The target is an HPt domain-containing protein from Actinoplanes.

Target sequence: MTADTSPPDIKAHLPEADAIVDALPWKLGDTDAERRRARGRVASLAHQVAGLLAVGWQVEEIRTALADSPTAADAPDPAAQEKRWRSALKQARHVKREAERPPWRPSD

Starting nanobody, numbered sequentially along the chain: QVQLVESGGGLVQAGDSLRLSCAASGRTSDLKAMAWFRQAPGKEREFVAAIRLRLERTYYADSVRGRFTISKDNAKNTVNLRMNSLKSEDTAIYYCAAQGEEFSGNPLKPENYDYWGQGTQVTVSS

Backbone model:
């Protein structure tokens, strides 16, 4: 990823981000109120994914990170599911930053 | 395993409104998104509007934002496109498309749609 002085365009990436998070096994609930709250959590995670896309993450990297969450599908509700998927994305970002860190130098 | 049937096309005057409908039948419980695309003579097919069926998020091409509205009928597997303030450049064949359960892709891209209708002609005279 080359440096880019333009601000990230998160909104332009929302259609793709929505597709990614909508594929996840959300527990949407049975009532209109539960489904409305679940949609809010889906939308919130989609914004985080759009942010990763905007800074150059590939769709496959994001899908892999979300698939590596061992307990998110089993969480008791969409708020807990979102937290676990969000945590998986944060961990994947940390791992990626570590892999891109310059090699160790003798002067250190 | 999904059939899509468009209706509501026709000849209208510039400034008029028109409503297109797309009825889905078959294995529809797993559809992820539905969309409208259009193709004018001599042009490539272009995205018009889409809706993610479960999330209910809508998307519009810049050329139609504010004039067109996509919606779904919760009681039916039907998606509608309300087209207001029609212009001659809106003249095209309008196609309904749907993403099935096996792929949840960017709704703006025609290659991400598994099922397509046969299209309905919209002609806007000046």
């Amino acid at each position: 990823m080359t440096a880019d002085t333009s601000p990230p365009d998160i909104k332009a990436h929302l259609p793709e981000a929505d597709a990614i998070v909508d594929a996840l096994p959300w527990k949407l609930g049975d009532t209109d109120a539960e489904r409305r709250r679940a949609r809010g959590r889906v939308a919130s995670l989609a914004h985080q994914v759009a942010g990763l896309l905007a800074v150059g993450w590939q769709v496959e990297e994001i899908r892999t990170a979300l698939a590596d969450s061992p307990t998110a599908a089993d969480a008791p509700d969409p708020a807990a599911q979102e937290k676990r998927w969000r945590s998986a994305l944060k961990q994947a970002r940390h791992v990626k930053r570590e892999a891109e860190r310059p090699p160790w130098r003798p002067s250190d | 395993q999904v059939q899509l049937v468009e209706s509501g096309g026709g000849l209208v005057q510039a400034g008029d409104s028109l409503r297109l409908s797309c009825a889905a039948s078959g294995r529809t419980s797993d559809l992820k998104a539905m969309a409208w695309f259009r193709q004018a003579p001599g042009k490539e097919r272009e995205f018009v509007a889409a809706i993610r069926l479960r999330l209910e998020r809508t998307y519009y091409a810049d050329s139609v934002r504010g004039r067109f509205t996509i919606s779904k009928d919760n009681a039916k597997n039907t998606v509608n496109l309300r087209m207001n303030s029609l212009k001659s450049e809106d003249t095209a064949i309008y196609y309904c498309a749907a993403q099935g359960e096996e792929f949840s892709g960017n709704p703006l891209k025609p290659e991400n749609y598994d099922y397509w209708g046969q299209g309905t002609q919209v002609t806007v005279s000046s």

Every structure and every effect on binding described here comes from computation, not measurement.

## Trial 1: position 103

F103->Y, in the binder's CDR3, comes out ahead in the prediction. F103 has no steady contact with the target, whereas Y103 packs against target A19, I20, A23, V59 and R63. The added hydroxyl may help the ring settle on this largely nonpolar patch with its polar end near solvent. The gain comes despite some loosening in CDR2, where binder R54 loses a hydrogen bond to the target's L24 backbone, and binder E56 and R57 stop packing on target R39 and D18. This design becomes the baseline.

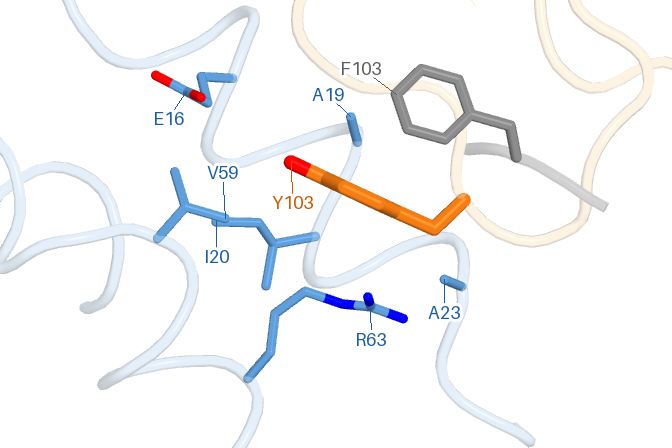
F103->Y beside target A19, I20, A23, V59 and R63, with the old side chain gray, the new one orange and target residues blue. In every panel, a dashed line is a polar contact in that particular model; the text follows the consensus of the predictions, so the two can differ.

## Trial 2: positions 32, 54 and 57

For K32->L in CDR1, with R54->K and R57->N in CDR2, the predicted effect is negative. Binder residue 32 only grazes target D22 either way. K54 still lies against target L28 but lacks arginine's salt bridge to D22 and its hydrogen bond to that residue's backbone. N57 replaces a salt bridge to target D18 with a hydrogen bond. Weaker pairing with these aspartates is a plausible cause, though the mutations cannot be judged separately.

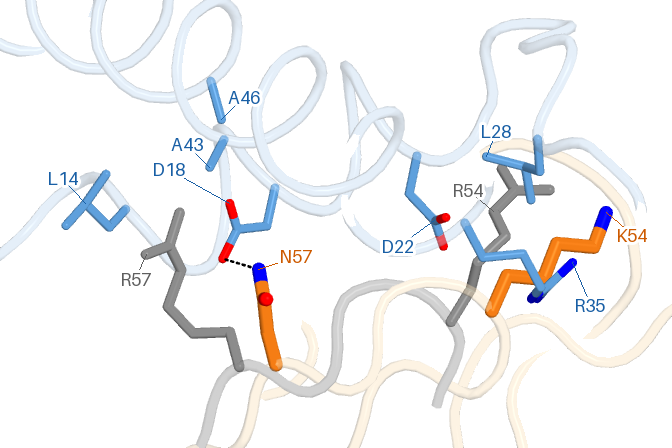
R54->K and R57->N near target D18, D22 and L28.

## Trial 3: positions 105, 107 and 108

The CDR3 mutations G105->R, P107->S and L108->P are expected to hurt badly. In the baseline, binder G105 brushes target A19, while P107 and L108 rest on target P15. The variant cannot be placed reliably on the target, so its contacts are unknown. Replacing a glycine and moving a proline could reshape the loop that covers P15.

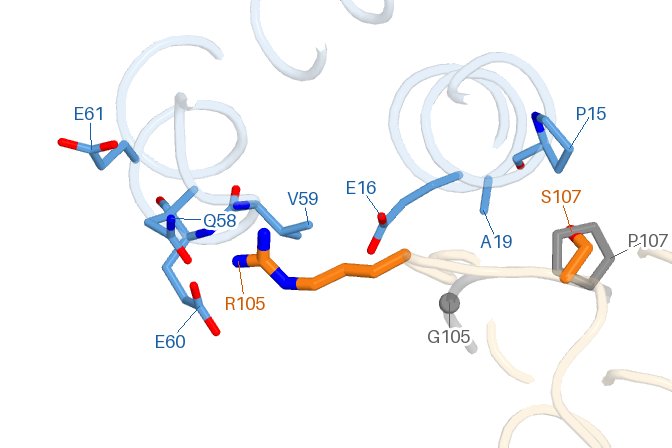
G105->R and P107->S laid onto the baseline pose, near target P15, E16 and A19.

## Trial 4: position 59

Y59->F, in CDR2, comes out behind in the prediction. Binder Y59 packs on target P15 and hydrogen-bonds to target D18. Phenylalanine packs on both but has no hydroxyl to make the bond. Nearby, binder L55 shifts from target D18 and A43 toward L28 and R39, and binder E56 loses its salt bridge to R39. The hydroxyl appears to help hold CDR2 in position.

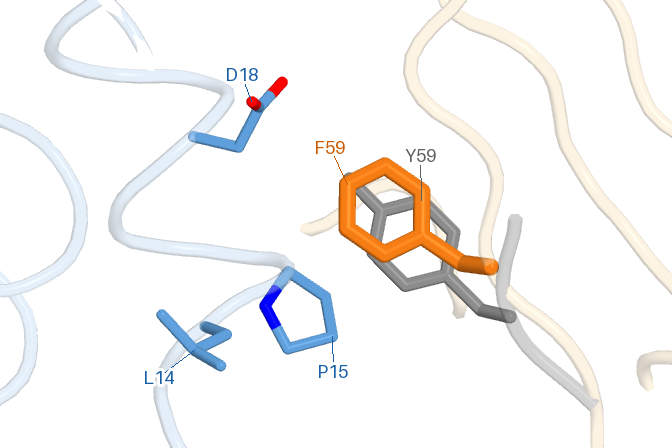
Y59->F beside target L14, P15 and D18.

## Trial 5: position 105

G105->T has a strongly negative predicted effect. Glycine's light touch on target A19 disappears, and threonine finds no lasting contact. CDR2 also rearranges: binder R52 loses its salt bridge to target D22 and L55 leaves target D18 and A43, while new hydrogen bonds to the target backbone fail to compensate. The CDR3 loop may need glycine's small size or backbone freedom here.

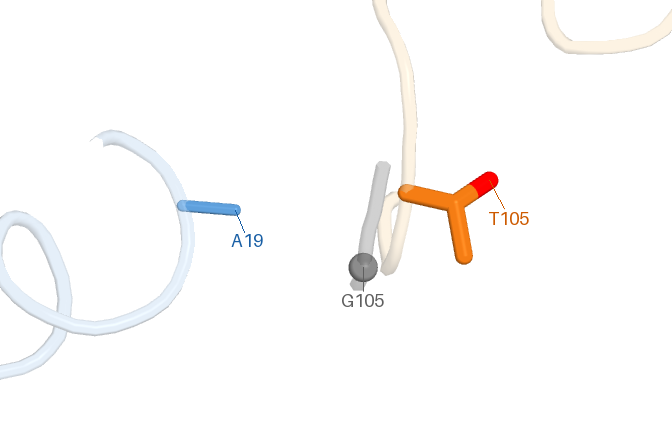
G105->T beside target A19.

## Trial 6: position 103

Changing Y103->K is expected to hurt. The tyrosine's packing on target A19, I20, A23, V59 and R63 is lost, and lysine holds no steady contact in its place. A flexible, positively charged chain is probably a poor match for a mostly nonpolar patch bordered by an arginine.

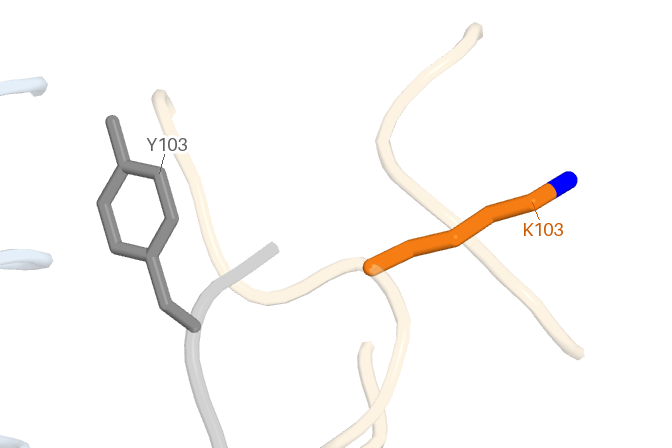
Y103->K with the old binder laid onto the new pose, and no target residue close enough to draw.

## Trial 7: position 59

With Y59->V, the design falls far behind in the prediction, and no dependable binding pose emerges. Valine lacks both the ring that lies on target P15 and the hydroxyl that reaches target D18. Since phenylalanine costs less, the ring and the hydroxyl each seem to contribute.

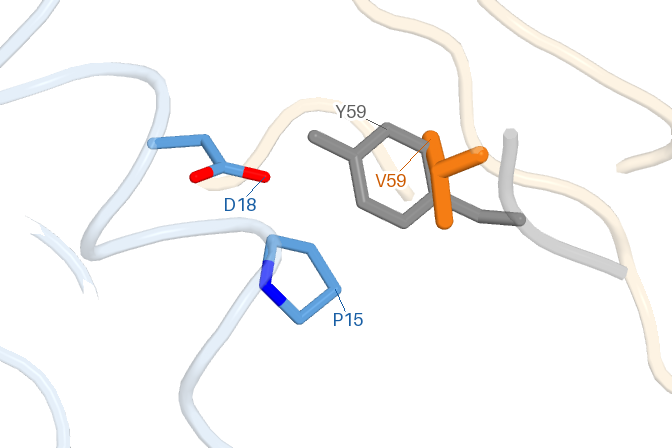
Y59->V beside target P15 and D18.

## Trial 8: position 108

The predicted effect of L108->I, in CDR3, is negative. Both side chains pack on target P15, so the local contact does not explain the result. The differences lie in CDR2, where binder L55 moves from target D18 and A43 to D22, and E56 loses its salt bridge to target R39, although R54 and R57 gain contacts. Isoleucine's branch close to the backbone may alter how the binder sits.

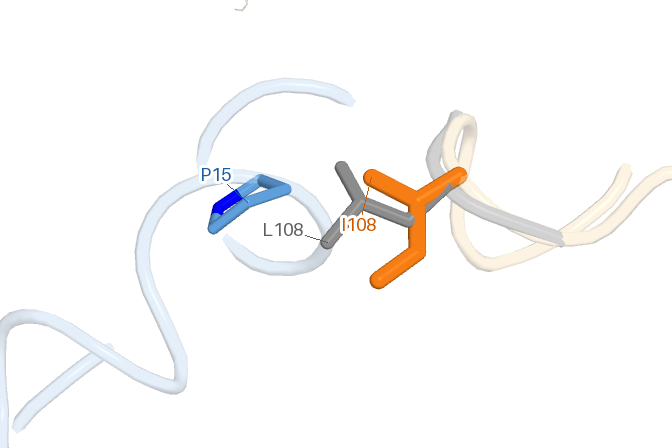
L108->I beside target P15.

## Trial 9: positions 56, 57 and 108

Together, E56->G, R57->G and L108->N are expected to hurt severely. They remove the binder side chains that form salt bridges with target R39 and D18, and put a polar amide where leucine covers target P15. The resulting pose is too uncertain to read. Any of these losses could matter, as could the flexibility of adjacent glycines in CDR2.

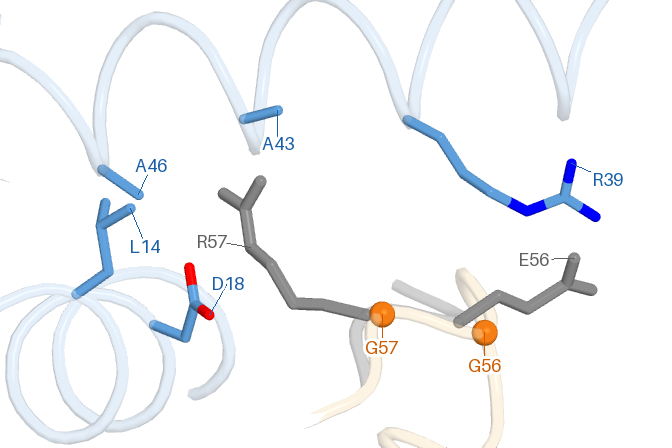
E56->G and R57->G laid onto the baseline pose, near target D18, R39 and A43.

## Trial 10: positions 54, 55 and 57

The CDR2 combination R54->D, L55->Q and R57->G comes out far behind in the prediction, with no trustworthy pose. In the baseline, binder R54 pairs with target D22, L55 packs on target D18, V42 and A43, and R57 pairs with D18. Aspartate at 54 would probably repel D22, while the other mutations give up a nonpolar side chain and a salt bridge. Their separate costs are unknown.

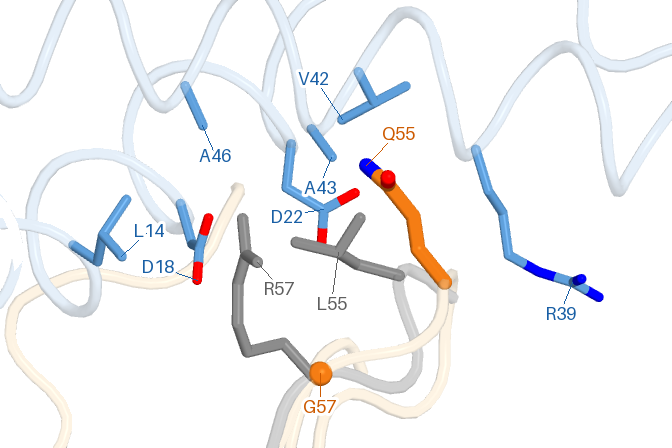
L55->Q and R57->G laid onto the baseline pose, near target D18, D22, V42 and A43.

## Trial 11: positions 55, 57 and 110

For L55->I and R57->F in CDR2, with P110->E in CDR3, the predicted effect is positive. Binder F57 gives up the salt bridge to target D18 and instead packs across D18, R39, V42 and A43. I55 keeps target V42 and trades D18 and A43 for D22. Binder residue 110 has no steady contact before or after.

Elsewhere, binder R54 regains its bond to the target's L24 backbone and Y59 adds packing on D18, while Y103 leaves target A23. Covering this helical surface with a ring may be worth more than an exposed charge pair, but no trial isolates F57. All three mutations enter the baseline.

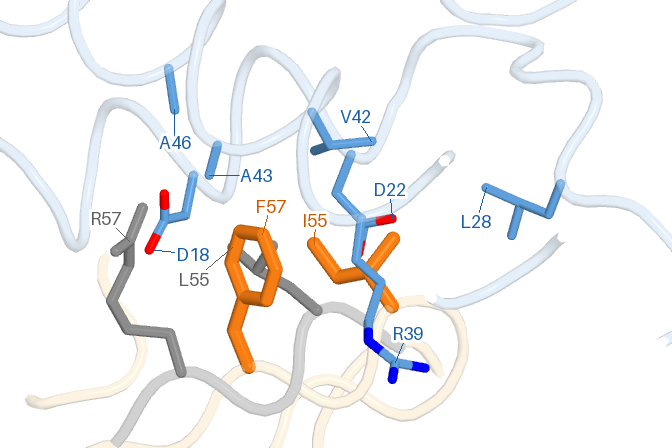
L55->I and R57->F among target D18, D22, R39, V42 and A43.

## Trial 12: positions 54, 103 and 105

R54->V, Y103->W and G105->L put the design far behind in the prediction, leaving its placement unresolved. Valine cannot reproduce binder R54's bonds to target D22 and L24. Tryptophan changes the ring that now packs around target A19 and hydrogen-bonds to E16, and leucine adds bulk where threonine was already unfavorable. With these other likely causes, the trial says little about tryptophan itself.

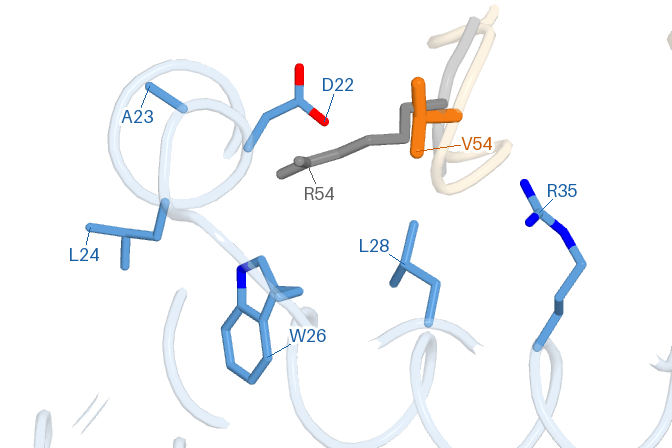
R54->V near target D22, L24, W26 and L28.

## Trial 13: position 114

D114->N, in CDR3, leaves the prediction essentially unchanged. Neither residue makes steady contact with the target, which suggests that this charge matters little to the interface. The baseline keeps D114.

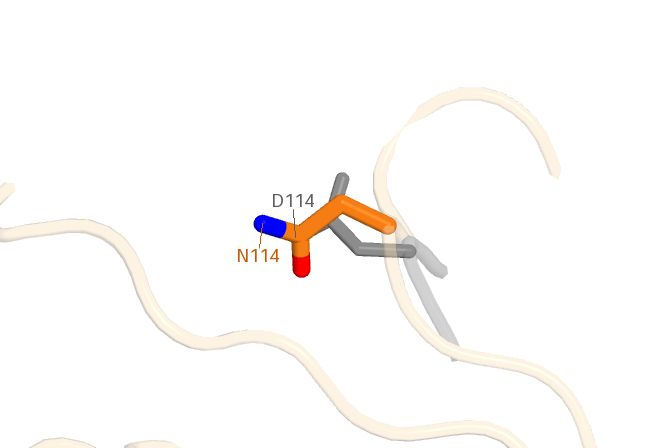
D114->N, with no target residue close enough to draw.

## Trial 14: positions 30, 31 and 107

D30->S and L31->I in CDR1, with P107->V in CDR3, are expected to help. Binder residues 30 and 31 have no steady target contact in either form, and V107 only skims target P15, where proline packs. Binder R54 loses its salt bridge to target D22, although in the new baseline its backbone hydrogen bonds extend to target W26. Binder Y103 loses target E16 and R63. These contacts do not account for the gain, which may come from loop shape. All three mutations are carried forward.

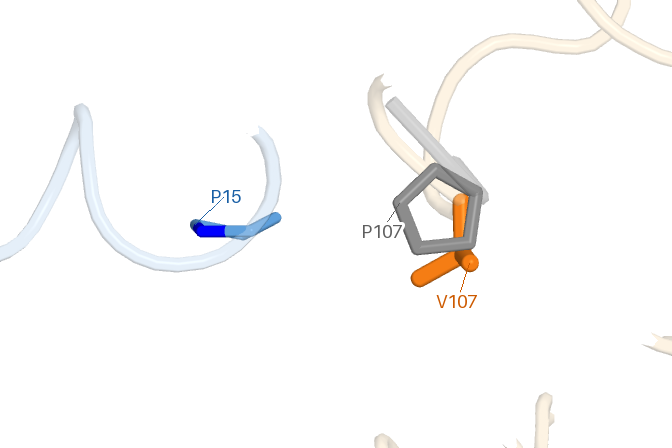
P107->V beside target P15.

## Trial 15: positions 52, 54 and 57

The predicted effect of R52->Q, R54->L and F57->D is strongly negative, and the variant has no well-defined pose. Glutamine cannot keep binder R52's salt bridge to target D22, and leucine's side chain cannot donate R54's hydrogen bonds. Aspartate replaces the ring over target V42 and A43 with a negative charge near D18. Each could contribute.

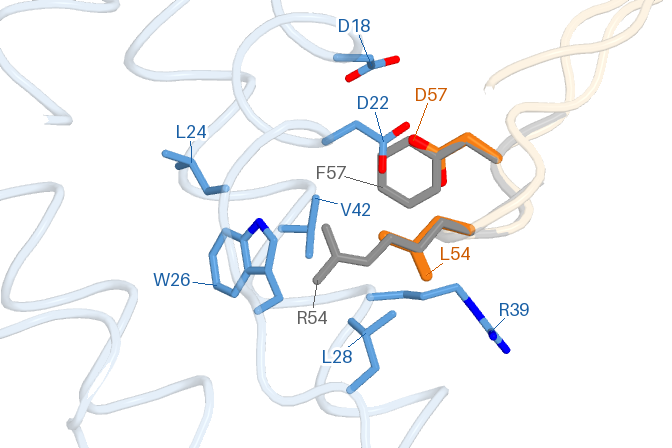
R54->L and F57->D laid onto the baseline pose, near target D18, D22, L28 and V42.

## Trial 16: position 54

On its own, R54->A is expected to hurt greatly, and the binder can no longer be placed with confidence. Arginine hydrogen-bonds to the backbone of target D22, L24 and W26 and lies against L28, all beyond alanine's reach. Since this baseline already lacks R54's salt bridge, the residue's value probably lies in its length and its several hydrogen-bond donors. That would also fit the poorer results of the combinations containing lysine, aspartate, valine or leucine here.

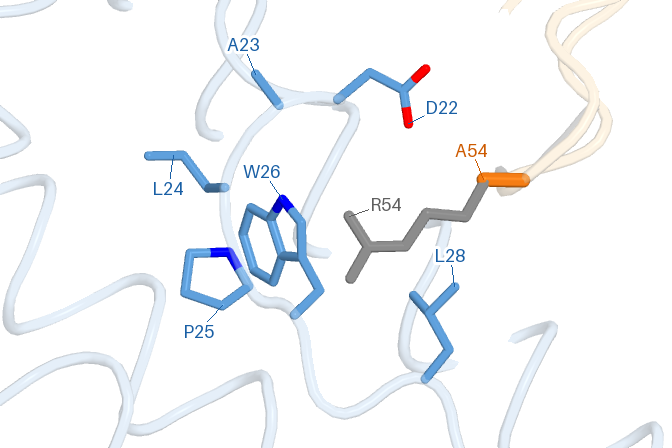
R54->A laid onto the baseline pose, near target D22, L24, W26 and L28.

## What the predictions favor

The best design is the one from trial 14, carrying D30->S, L31->I, L55->I, R57->F, F103->Y, P107->V and P110->E. It comes out far ahead of the starting nanobody in the prediction, with a confidently modelled interface.

Final sequence: QVQLVESGGGLVQAGDSLRLSCAASGRTSSIKAMAWFRQAPGKEREFVAAIRLRIEFTYYADSVRGRFTISKDNAKNTVNLRMNSLKSEDTAIYYCAAQGEEYSGNVLKEENYDYWGQGTQVTVSS

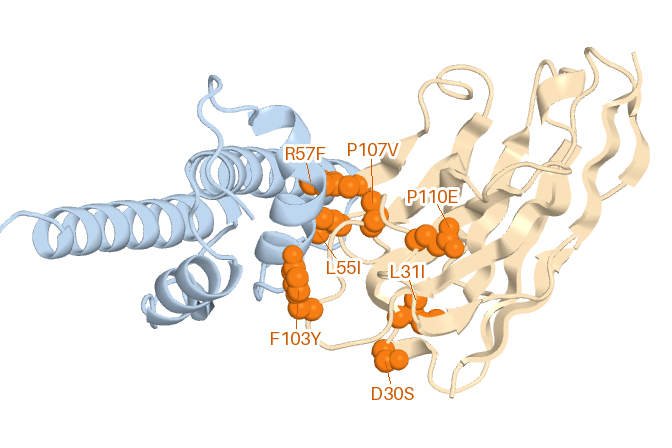
The final complex, with the target pale blue, the binder pale orange and the side chains that differ from the start as orange spheres.

The predictions favor an interface carried mainly by CDR2. Single mutations support arginine at binder position 54, bonding to the target backbone at D22, L24 and W26, and tyrosine at 59, with its ring on target P15 and its hydroxyl on D18. Binder R52 and E56 form salt bridges with target D22 and R39, and nonpolar I55 and F57 cover the surface around target V42, though these positions were changed only in combinations.

In CDR3, the predictions favor glycine at 105 and leucine at 108, which joins binder N106 on target P15. Tyrosine at 103 is preferred to phenylalanine or lysine, although it is not among the final model's main contacts.

The changes to avoid are shortening binder R54, removing the ring or hydroxyl of Y59, and adding bulk at 105. Combinations that strip CDR2 of its charge pairs or nonpolar packing in favor of glycine or polar side chains are also predicted to weaken binding.